Minibinder design against a YhcH/YjgK/YiaL family protein

The target was a YhcH/YjgK/YiaL family protein from a Flavobacteriaceae bacterium.

Target sequence: MIIDTLENSDLYVTLHPNFKKAFDYLKNTNFAILPSGRQEIEGDVIFAMVNKYDTNTPDVVQLEAHKKYIDVQYVYSGSETLGFLPLTKQTPSQAYDTENDFQLFEEKYDELTFKKGMFSILYPNDIHAPGLIDKTSEAVLKIVVKVLI

Starting binder sequence: GLSREEARRRAKELIRRNAYYAQQYFGMTEEEIDAALADDESLIRRFLRKAMGKMEPLRRRAERYLEALER

A model of the two together, with the target as the first chain:
Amino acid sequence: MIIDTLENSDLYVTLHPNFKKAFDYLKNTNFAILPSGRQEIEGDVIFAMVNKYDTNTPDVVQLEAHKKYIDVQYVYSGSETLGFLPLTKQTPSQAYDTENDFQLFEEKYDELTFKKGMFSILYPNDIHAPGLIDKTSEAVLKIVVKVLI
Amino acid sequence: GLSREEARRRAKELIRRNAYYAQQYFGMTEEEIDAALADDESLIRRFLRKAMGKMEPLRRRAERYLEALER
């Protein structure tokens, strides 16, 4: 898992052929005026999901991991806590969904707070739970750029 | 069982807590989620069907609420 601010993204562009395109998209897009949902970058090779929601404390924290795409998750406004842990030998609580590229876990996890301007890069071995409360529930505008492995 | 009114109330709370999954995995827009929270029952039912089919941790509650709404 990589965690940094968007101004430092140049440190990471060589780690994948499409990371420069992902970070250029994040730097050059006015997400405040975009609707929630899928935004096109380059077909299924790289696309974005614009998510607008309130942070919460769920009854059961739903940790997820992906197999097909790397996530570049960027907090445009608001803040949220991300739950995380490395995928090693855990058994999924829900088997991999090939259509939506996710599996679910119920595990103990560590937490990090993401604020406006911060991003994470989440590889297939990065189990994570987004959208948790930082201090109080607040509105978050978050972009998830999906980068095909 | 749940009354229809209580099922709607619980379904709306489930939608509110899982708006991220609705946007990311169920193909629902923020506008559709807002409409469901404003008692558009067809959108509440759509969320419940997606949750039932795609999210094991939500499946049992989604089935229960959907059954009550369709009686």
């Amino acid at each position: 898992m990589i965690i940094d601010t968007l101004e430092n993204s140049d440190l990471y562009v060589t780690l994948h052929p499409n990371f420069k395109k992902a970070f250029d998209y994040l730097k050059n897009t006015n997400f405040a005026i975009l609707p929630s949902g899928r935004q096109e970058i380059e077909g299924d090779v790289i696309f974005a999901m614009v998510n607008k929601y309130d942070t919460n404390t769920p009854d059961v924290v739903q940790l997820e991991a992906h197999k097909k795409y790397i996530d570049v998750q960027y907090v445009y406004s608001g803040s949220e806590t991300l739950g995380f842990l490395p995928l090693t030998k855990q058994t999924p609580s829900q088997a991999y969904d090939t259509e939506n590229d996710f599996q679910l876990f119920e595990e103990k996890y560590d937490e990090l707070t993401f604020k406006k301007g911060m991003f994470s890069i989440l590889y297939p071995n990065d189990i994570h739970a987004p959208g948790l409360i930082d201090k109080t529930s607040e509105a978050v505008l978050k972009i998830v750029v999906k980068v095909l492995i | 069982g749940l009354s229809r009114e209580e099922a709607r109330r619980r379904a709306k709370e489930l939608i509110r807590r899982n708006a991220y999954y609705a946007q990311q995995y169920f193909g629902m827009t923020e506008e559709e989620i807002d409409a469901a929270l404003a008692d558009d029952e067809s959108l509440i039912r759509r969320f419940l069907r997606k949750a039932m089919g795609k999210m094991e941790p939500l499946r049992r509650r989604a089935e229960r609420y959907l059954e009550a709404l369709e009686r």

All structures and binding effects described here were computed, and none was measured.

The first candidate made the replacements M55V+R61H in the starting binder, which served as the baseline. M55, in a loop, had rested against target F102 and L104, and R61 in helix 4 had formed a salt bridge with target D59. Predicted affinity fell. V55 only grazed target Q94 and L104, H61 found no lasting partner, and binder Y21 lost its hydrogen bond to the backbone of target Q62. Both new side chains were probably too short to reach as before.

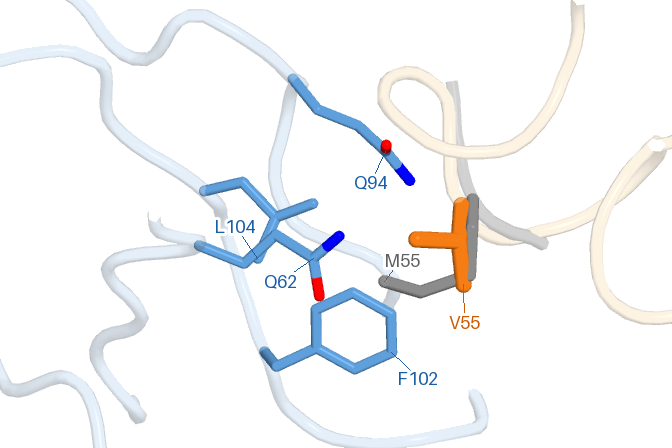
M55V near target Q62, Q94, F102 and L104, with the old side chain in gray, the new one in orange and target residues in blue. Only one of the repeated predictions is pictured each time, with dashes for its possible hydrogen bonds; only those that persist from model to model count as bonds in the text.

E30R+L58V changed helices 2 and 4. E30 had bonded through its backbone to target S36 and formed a salt bridge with target K52, while L58 had brushed target Q62. The modelled interface deteriorated. R30 kept the S36 bond and added one to the backbone of K52, but the salt bridge was gone and binder M55 left target F102. A positive charge beside a lysine may have been unfavorable.

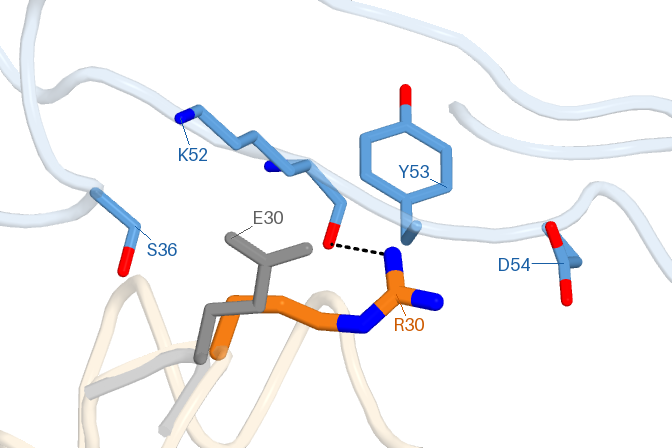
E30R with target S36, K52, Y53 and D54.

Both replacements in E56N+L58I lay in helix 4, where E56 had leaned on target Q94 and bonded to it through the backbone, and L58 had skimmed target Q62. This candidate was inferior by the score. N56 preserved the Q94 contacts, I58 made no stable contact, and binder M55 again came away from target F102, which suggests a local shift in packing.

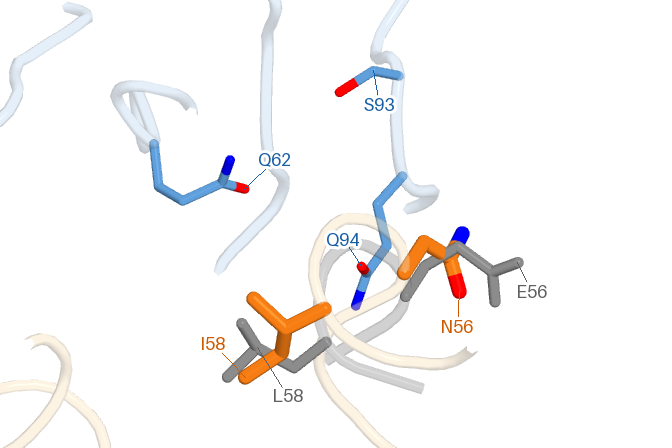
E56N+L58I beside target Q62, S93 and Q94.

R17E+E56P altered R17 in helix 1, which had hydrogen-bonded to target N56 and T57 and formed a salt bridge with target D59, and E56, the partner of target Q94. The pair was predicted to impair binding. E17 lay against target P58 with its negative charge near D59, a likely repulsion. P56 still touched Q94 but lost the backbone bond, consistent with proline having no amide hydrogen. Binder M55 and R61 also parted from target F102 and D59, respectively.

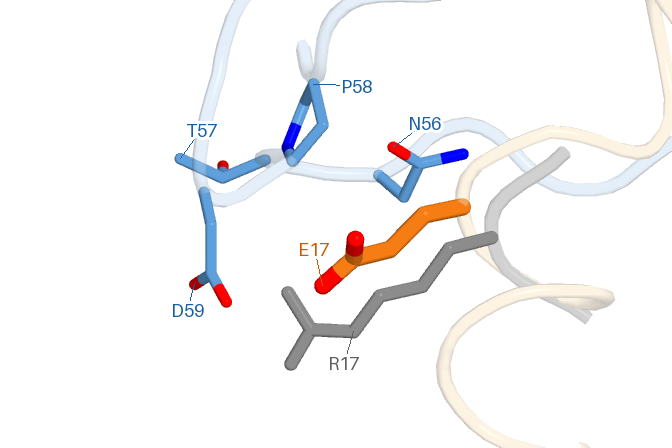
R17E alongside target N56, T57, P58 and D59.

Next came K54Y+P57L. K54 in helix 3 had bonded through its backbone to target Q94, and P57 in helix 4 had sat against target Q62 and L104. The changes were expected to hurt. The binder could not be placed reliably on the target, so no contacts were available to explain why.

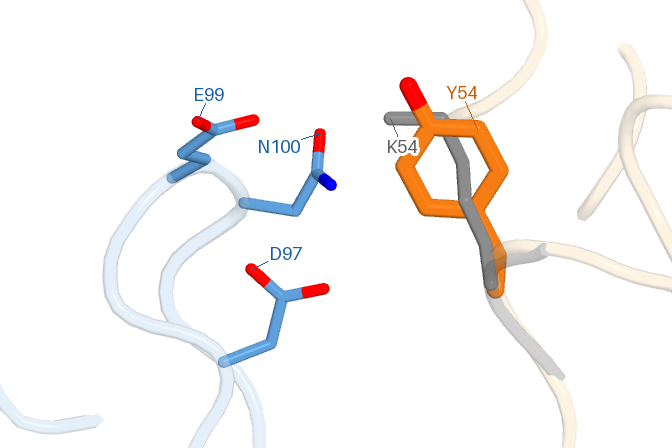
K54Y near target D97, E99 and N100.

Y20Q+E30Q replaced a helix 1 tyrosine that had lain against target N51, Y53 and P130 and hydrogen-bonded to target E64, along with the glutamate paired with target K52. Predicted affinity dropped, and the binding geometry was uncertain. Losing the aromatic ring, the negative charge or both could have been responsible.

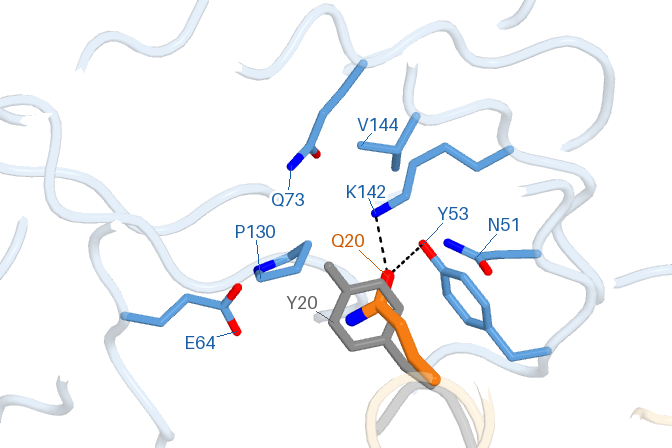
Y20Q among target N51, Y53, E64, P130 and K142.

In Q24G+K54E, the outgoing Q24 of helix 1 had contacted target M49 and hydrogen-bonded to target N51, while K54 had supplied its backbone bond to target Q94. The score placed this candidate below the baseline. No dependable pose emerged, though glycine's tendency to destabilize helices is one possible cause.

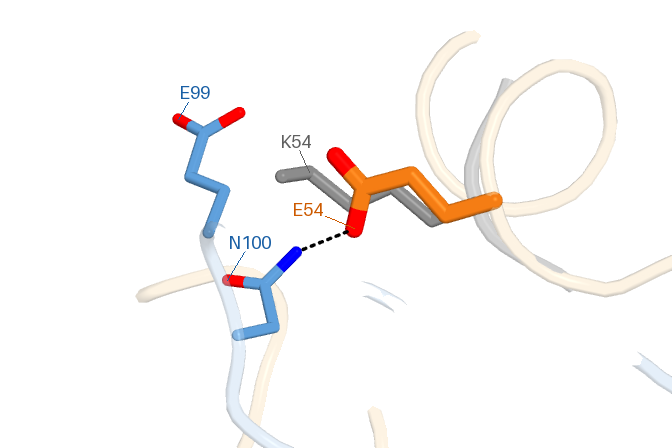
K54E with target E99 and N100.

K54V+E67A combined another replacement of the lysine bonded to target Q94 with one at a helix 4 site that had no regular target contact. Predicted affinity rose, and this became the baseline. V54 retained the backbone bond and added packing against target F102, while A67 stayed out of contact. A compact nonpolar side chain meeting an aromatic ring plausibly explains the gain, although the two replacements were not tested apart.

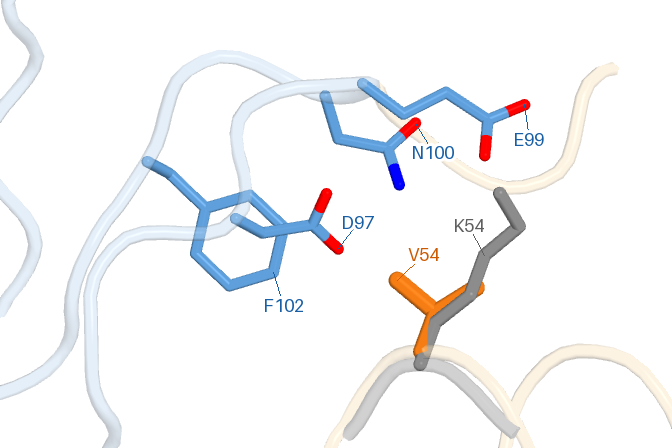
K54V beside target D97, E99, N100 and F102.

Q23L+V54R followed. Q23 in helix 1 had lain against target N51 and K52 and hydrogen-bonded to the K52 backbone, and V54 had engaged target Q94 and F102. Predicted affinity fell sharply, with no trustworthy placement of the binder. A leucine side chain cannot form glutamine's hydrogen bond, and arginine is long and charged where valine was small and nonpolar, so either may have contributed.

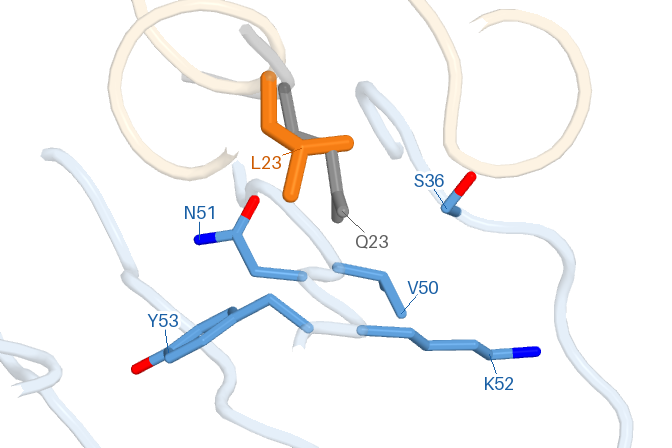
Q23L near target S36, N51, K52 and Y53.

Y20Q+R61E exchanged the ring resting on target N51, Y53 and P130 and the arginine paired with target D59. The modelled interface deteriorated. Q20 still touched Y53 and P130 and hydrogen-bonded to target K142, but E61 had no stable partner. Binder R17 lost its bonds to target N56 and T57, and binder Q24 left target M49. The new polar contact apparently could not offset these losses.

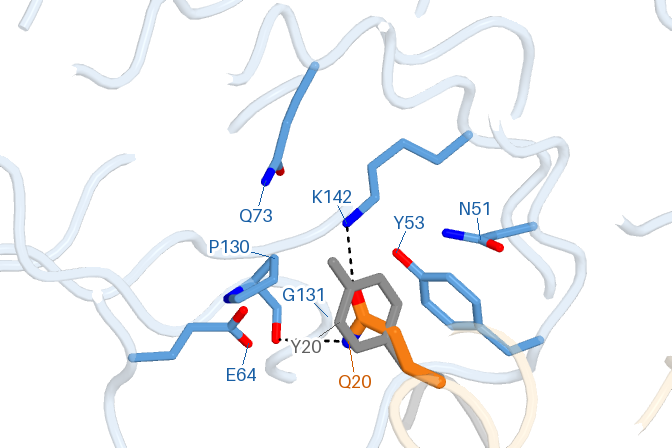
Y20Q with target N51, Y53, P130, G131 and K142.

A19F+Y20V changed neighbors in helix 1, where A19 had lightly touched target Y53 and Y20 had covered target N51, Y53 and P130. The candidate was far inferior by the score, and its position on the target was unresolved. Phenylalanine may have crowded Y53, or valine may have been too short to fill the space left by tyrosine.

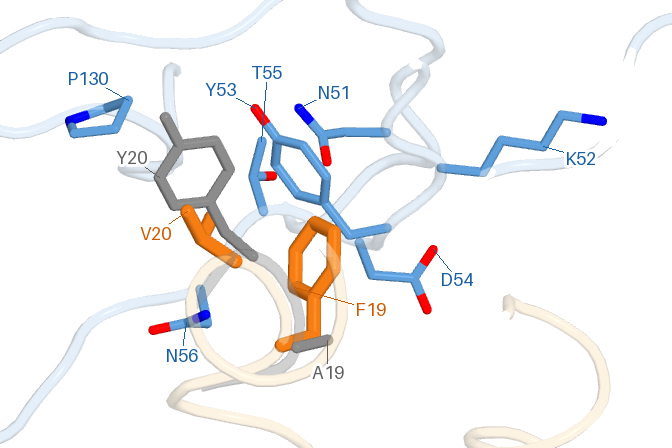
A19F+Y20V laid onto the baseline pose, with target N51, K52, Y53 and P130.

E30A+E56R replaced two glutamates, E30 against target S36 and K52 and E56 against target Q94. Together they were predicted to improve binding, and both were carried forward. A30 and R56 kept the same packing and backbone bonds, while binder E31 gained a hydrogen bond to target S36 and binder Y21 stopped leaning on target Q62. These contacts do not clearly explain the gain, but they suggest that neither acidic side chain was essential.

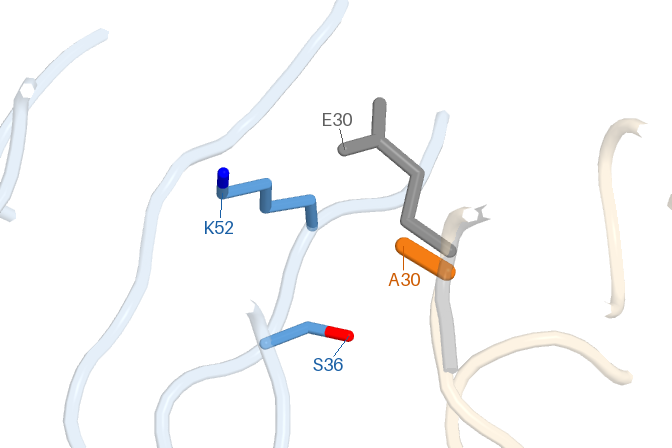
E30A beside target S36 and K52.

T29N+E31D involved a loop threonine that had grazed target S36 and the helix 2 glutamate hydrogen-bonded to that serine. Predicted affinity was essentially unchanged, and the baseline was kept. N29 settled against S36 while D31 hardly reached it, so one contact may have compensated for the other.

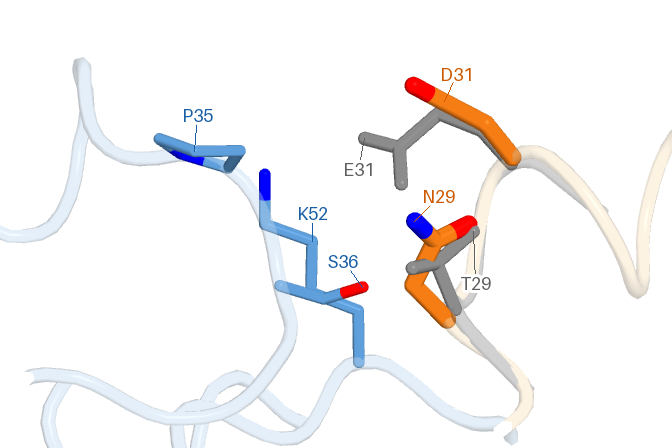
T29N+E31D near target P35, S36 and K52.

In the same region, T29Q+A30H replaced the threonine at the edge of target S36 and the alanine contacting target S36 and K52. This combination was expected to hurt. Q29 remained marginal, and H30 kept alanine's contacts and added a bond to the K52 backbone. Binder Y21 regained its packing with target Q62, but binder E31 lost its bond to S36, perhaps because of the bulkier neighbor.

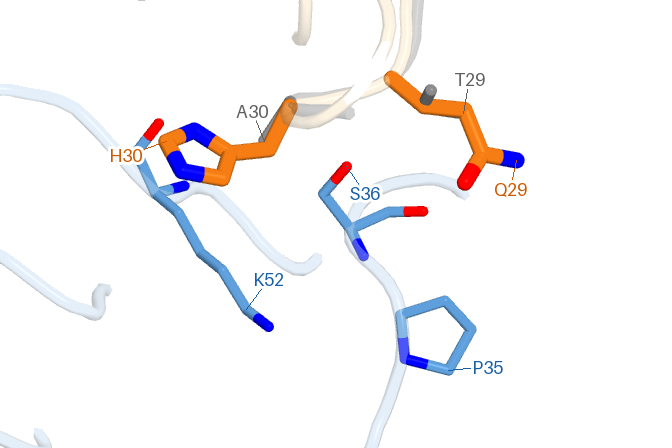
T29Q+A30H with target P35, S36 and K52.

Q23F+V54K revisited the glutamine that touched target N51 and bonded to the backbone of target K52, and the valine against target F102. The modelled interface deteriorated greatly. F23 lay against target S36, K52 and Y53 without the hydrogen bond, and K54 kept only its backbone bond to target Q94. Binder Y20 and E31 also lost contacts with target N51 and S36, respectively. The added aromatic packing seemed a poor trade for the polar anchor and the F102 contact.

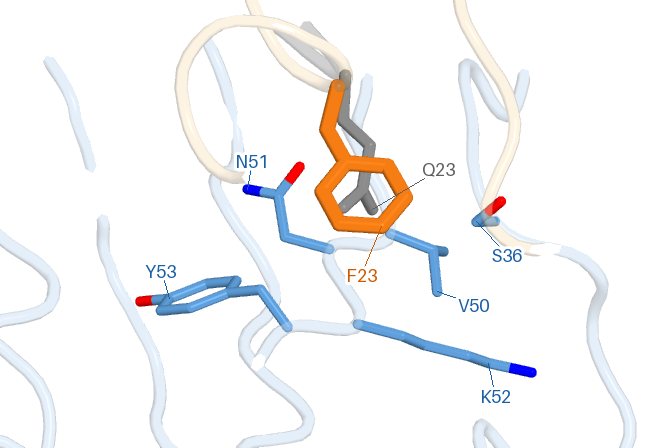
Q23F among target S36, N51, K52 and Y53.

Y20F+E31S removed the hydroxyl from the ring on target N51, Y53 and P130 and shortened the side chain bonded to target S36. Predicted affinity declined. F20 packed as tyrosine had, but S31 made no lasting contact and binder A30 came off target K52. Binder Y21 and Y25 gained packing with target Q62 and N100, respectively. The loosening of helix 2 is the likelier cause, though Y20F cannot be excluded.

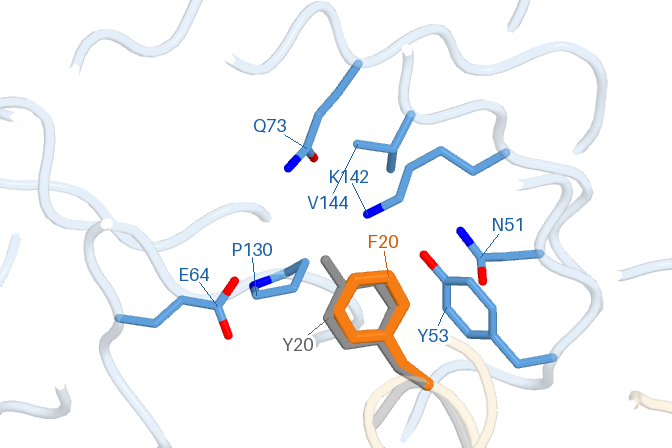
Y20F near target N51, Y53, E64 and P130.

Y20L+P57H changed the same tyrosine, on target N51, Y53 and P130, together with the proline on target Q62 and L104. The modelled interface improved, making this the baseline. L20 held the tyrosine's packing partners, H57 touched only Q62, and binder Q24 left target M49. No added contact accounts for the gain, but leucine may have fitted this patch more comfortably than a ring.

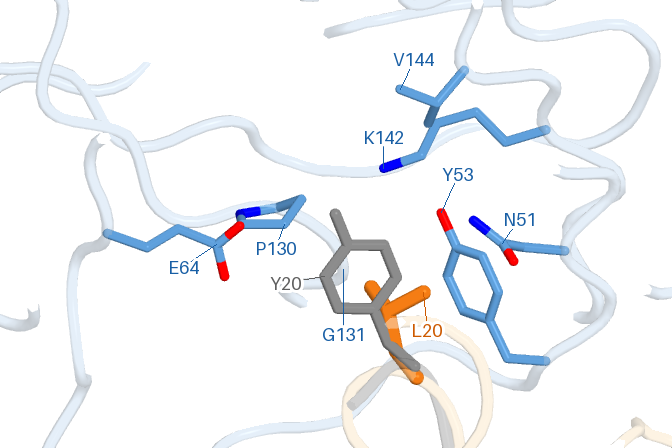
Y20L with target N51, Y53, E64, P130 and K142.

S42R+H57P altered a helix 3 serine with no regular target contact and returned proline to the site where histidine had touched target Q62. The candidate was about level by the score, and the baseline stood. R42 did not engage the target, and P57 contacted both Q62 and target L104. Proline and histidine thus appeared interchangeable, which points to Y20L as the probable source of the preceding gain.

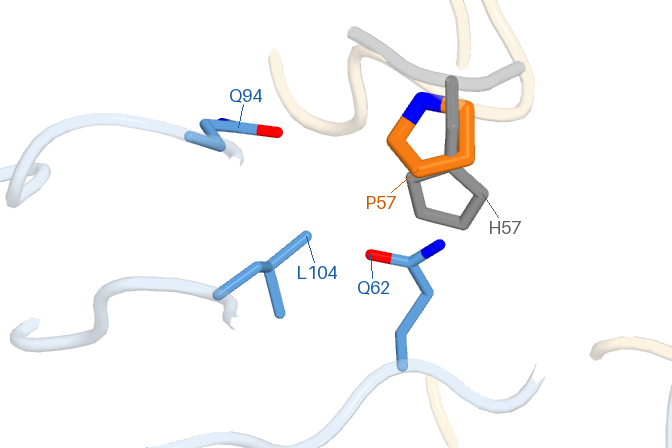
H57P beside target Q62, Q94 and L104.

L20Y+V54K restored two starting residues in place of the leucine on target N51, Y53 and P130 and the valine on target F102. It was predicted to impair binding. Y20 packed with target Y53, E64 and P130 and hydrogen-bonded to E64, and binder Q24 gained a bond to N51, but K54 did not pack against F102. The nonpolar fit at one or both positions was probably worth more than the added hydrogen bonds.

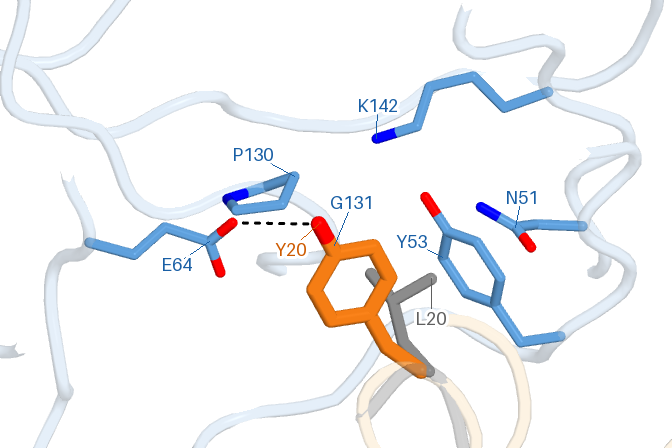
L20Y among target N51, Y53, E64 and P130.

The best design overall carried Y20L+E30A+K54V+E56R+P57H+E67A. It was far superior to the starting binder by the score, and its interface was predicted with confidence.

Final binder sequence: GLSREEARRRAKELIRRNALYAQQYFGMTAEEIDAALADDESLIRRFLRKAMGVMRHLRRRAERYLAALER

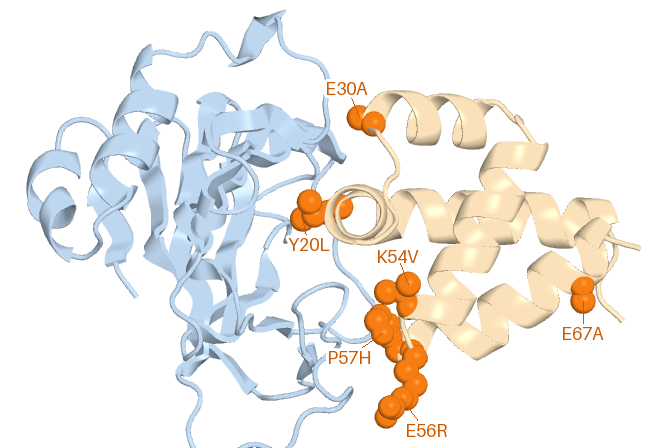
The whole final complex, with the target in pale blue, the binder in pale orange and side chains that differ from the start as orange spheres.

Against this target, the predictions favored modestly sized nonpolar side chains at two binder positions: leucine at 20, against target N51, Y53 and P130, and valine at 54, against target F102. Binder M55 and Y25 also gathered around F102, and Y25, which was never varied, hydrogen-bonded to target E64. The favored polar anchors were binder Q23, bonded to the backbone of target K52, binder E31, bonded to target S36, and binder R17, next to target N56. Binder positions 30 and 56 bonded through their backbones to target S36 and Q94 and did best as alanine and arginine, while position 57 accepted histidine or proline against target Q62.

The predictions disfavored acidic residues at binder 17 or 61, near target D59, as well as nonpolar replacements at 23, charged residues at 54, glutamine or valine at 20, glycine at 24, bulky residues at 30, valine at 55 and proline at 56. Every candidate carried two replacements, so these preferences for single positions remain inferences.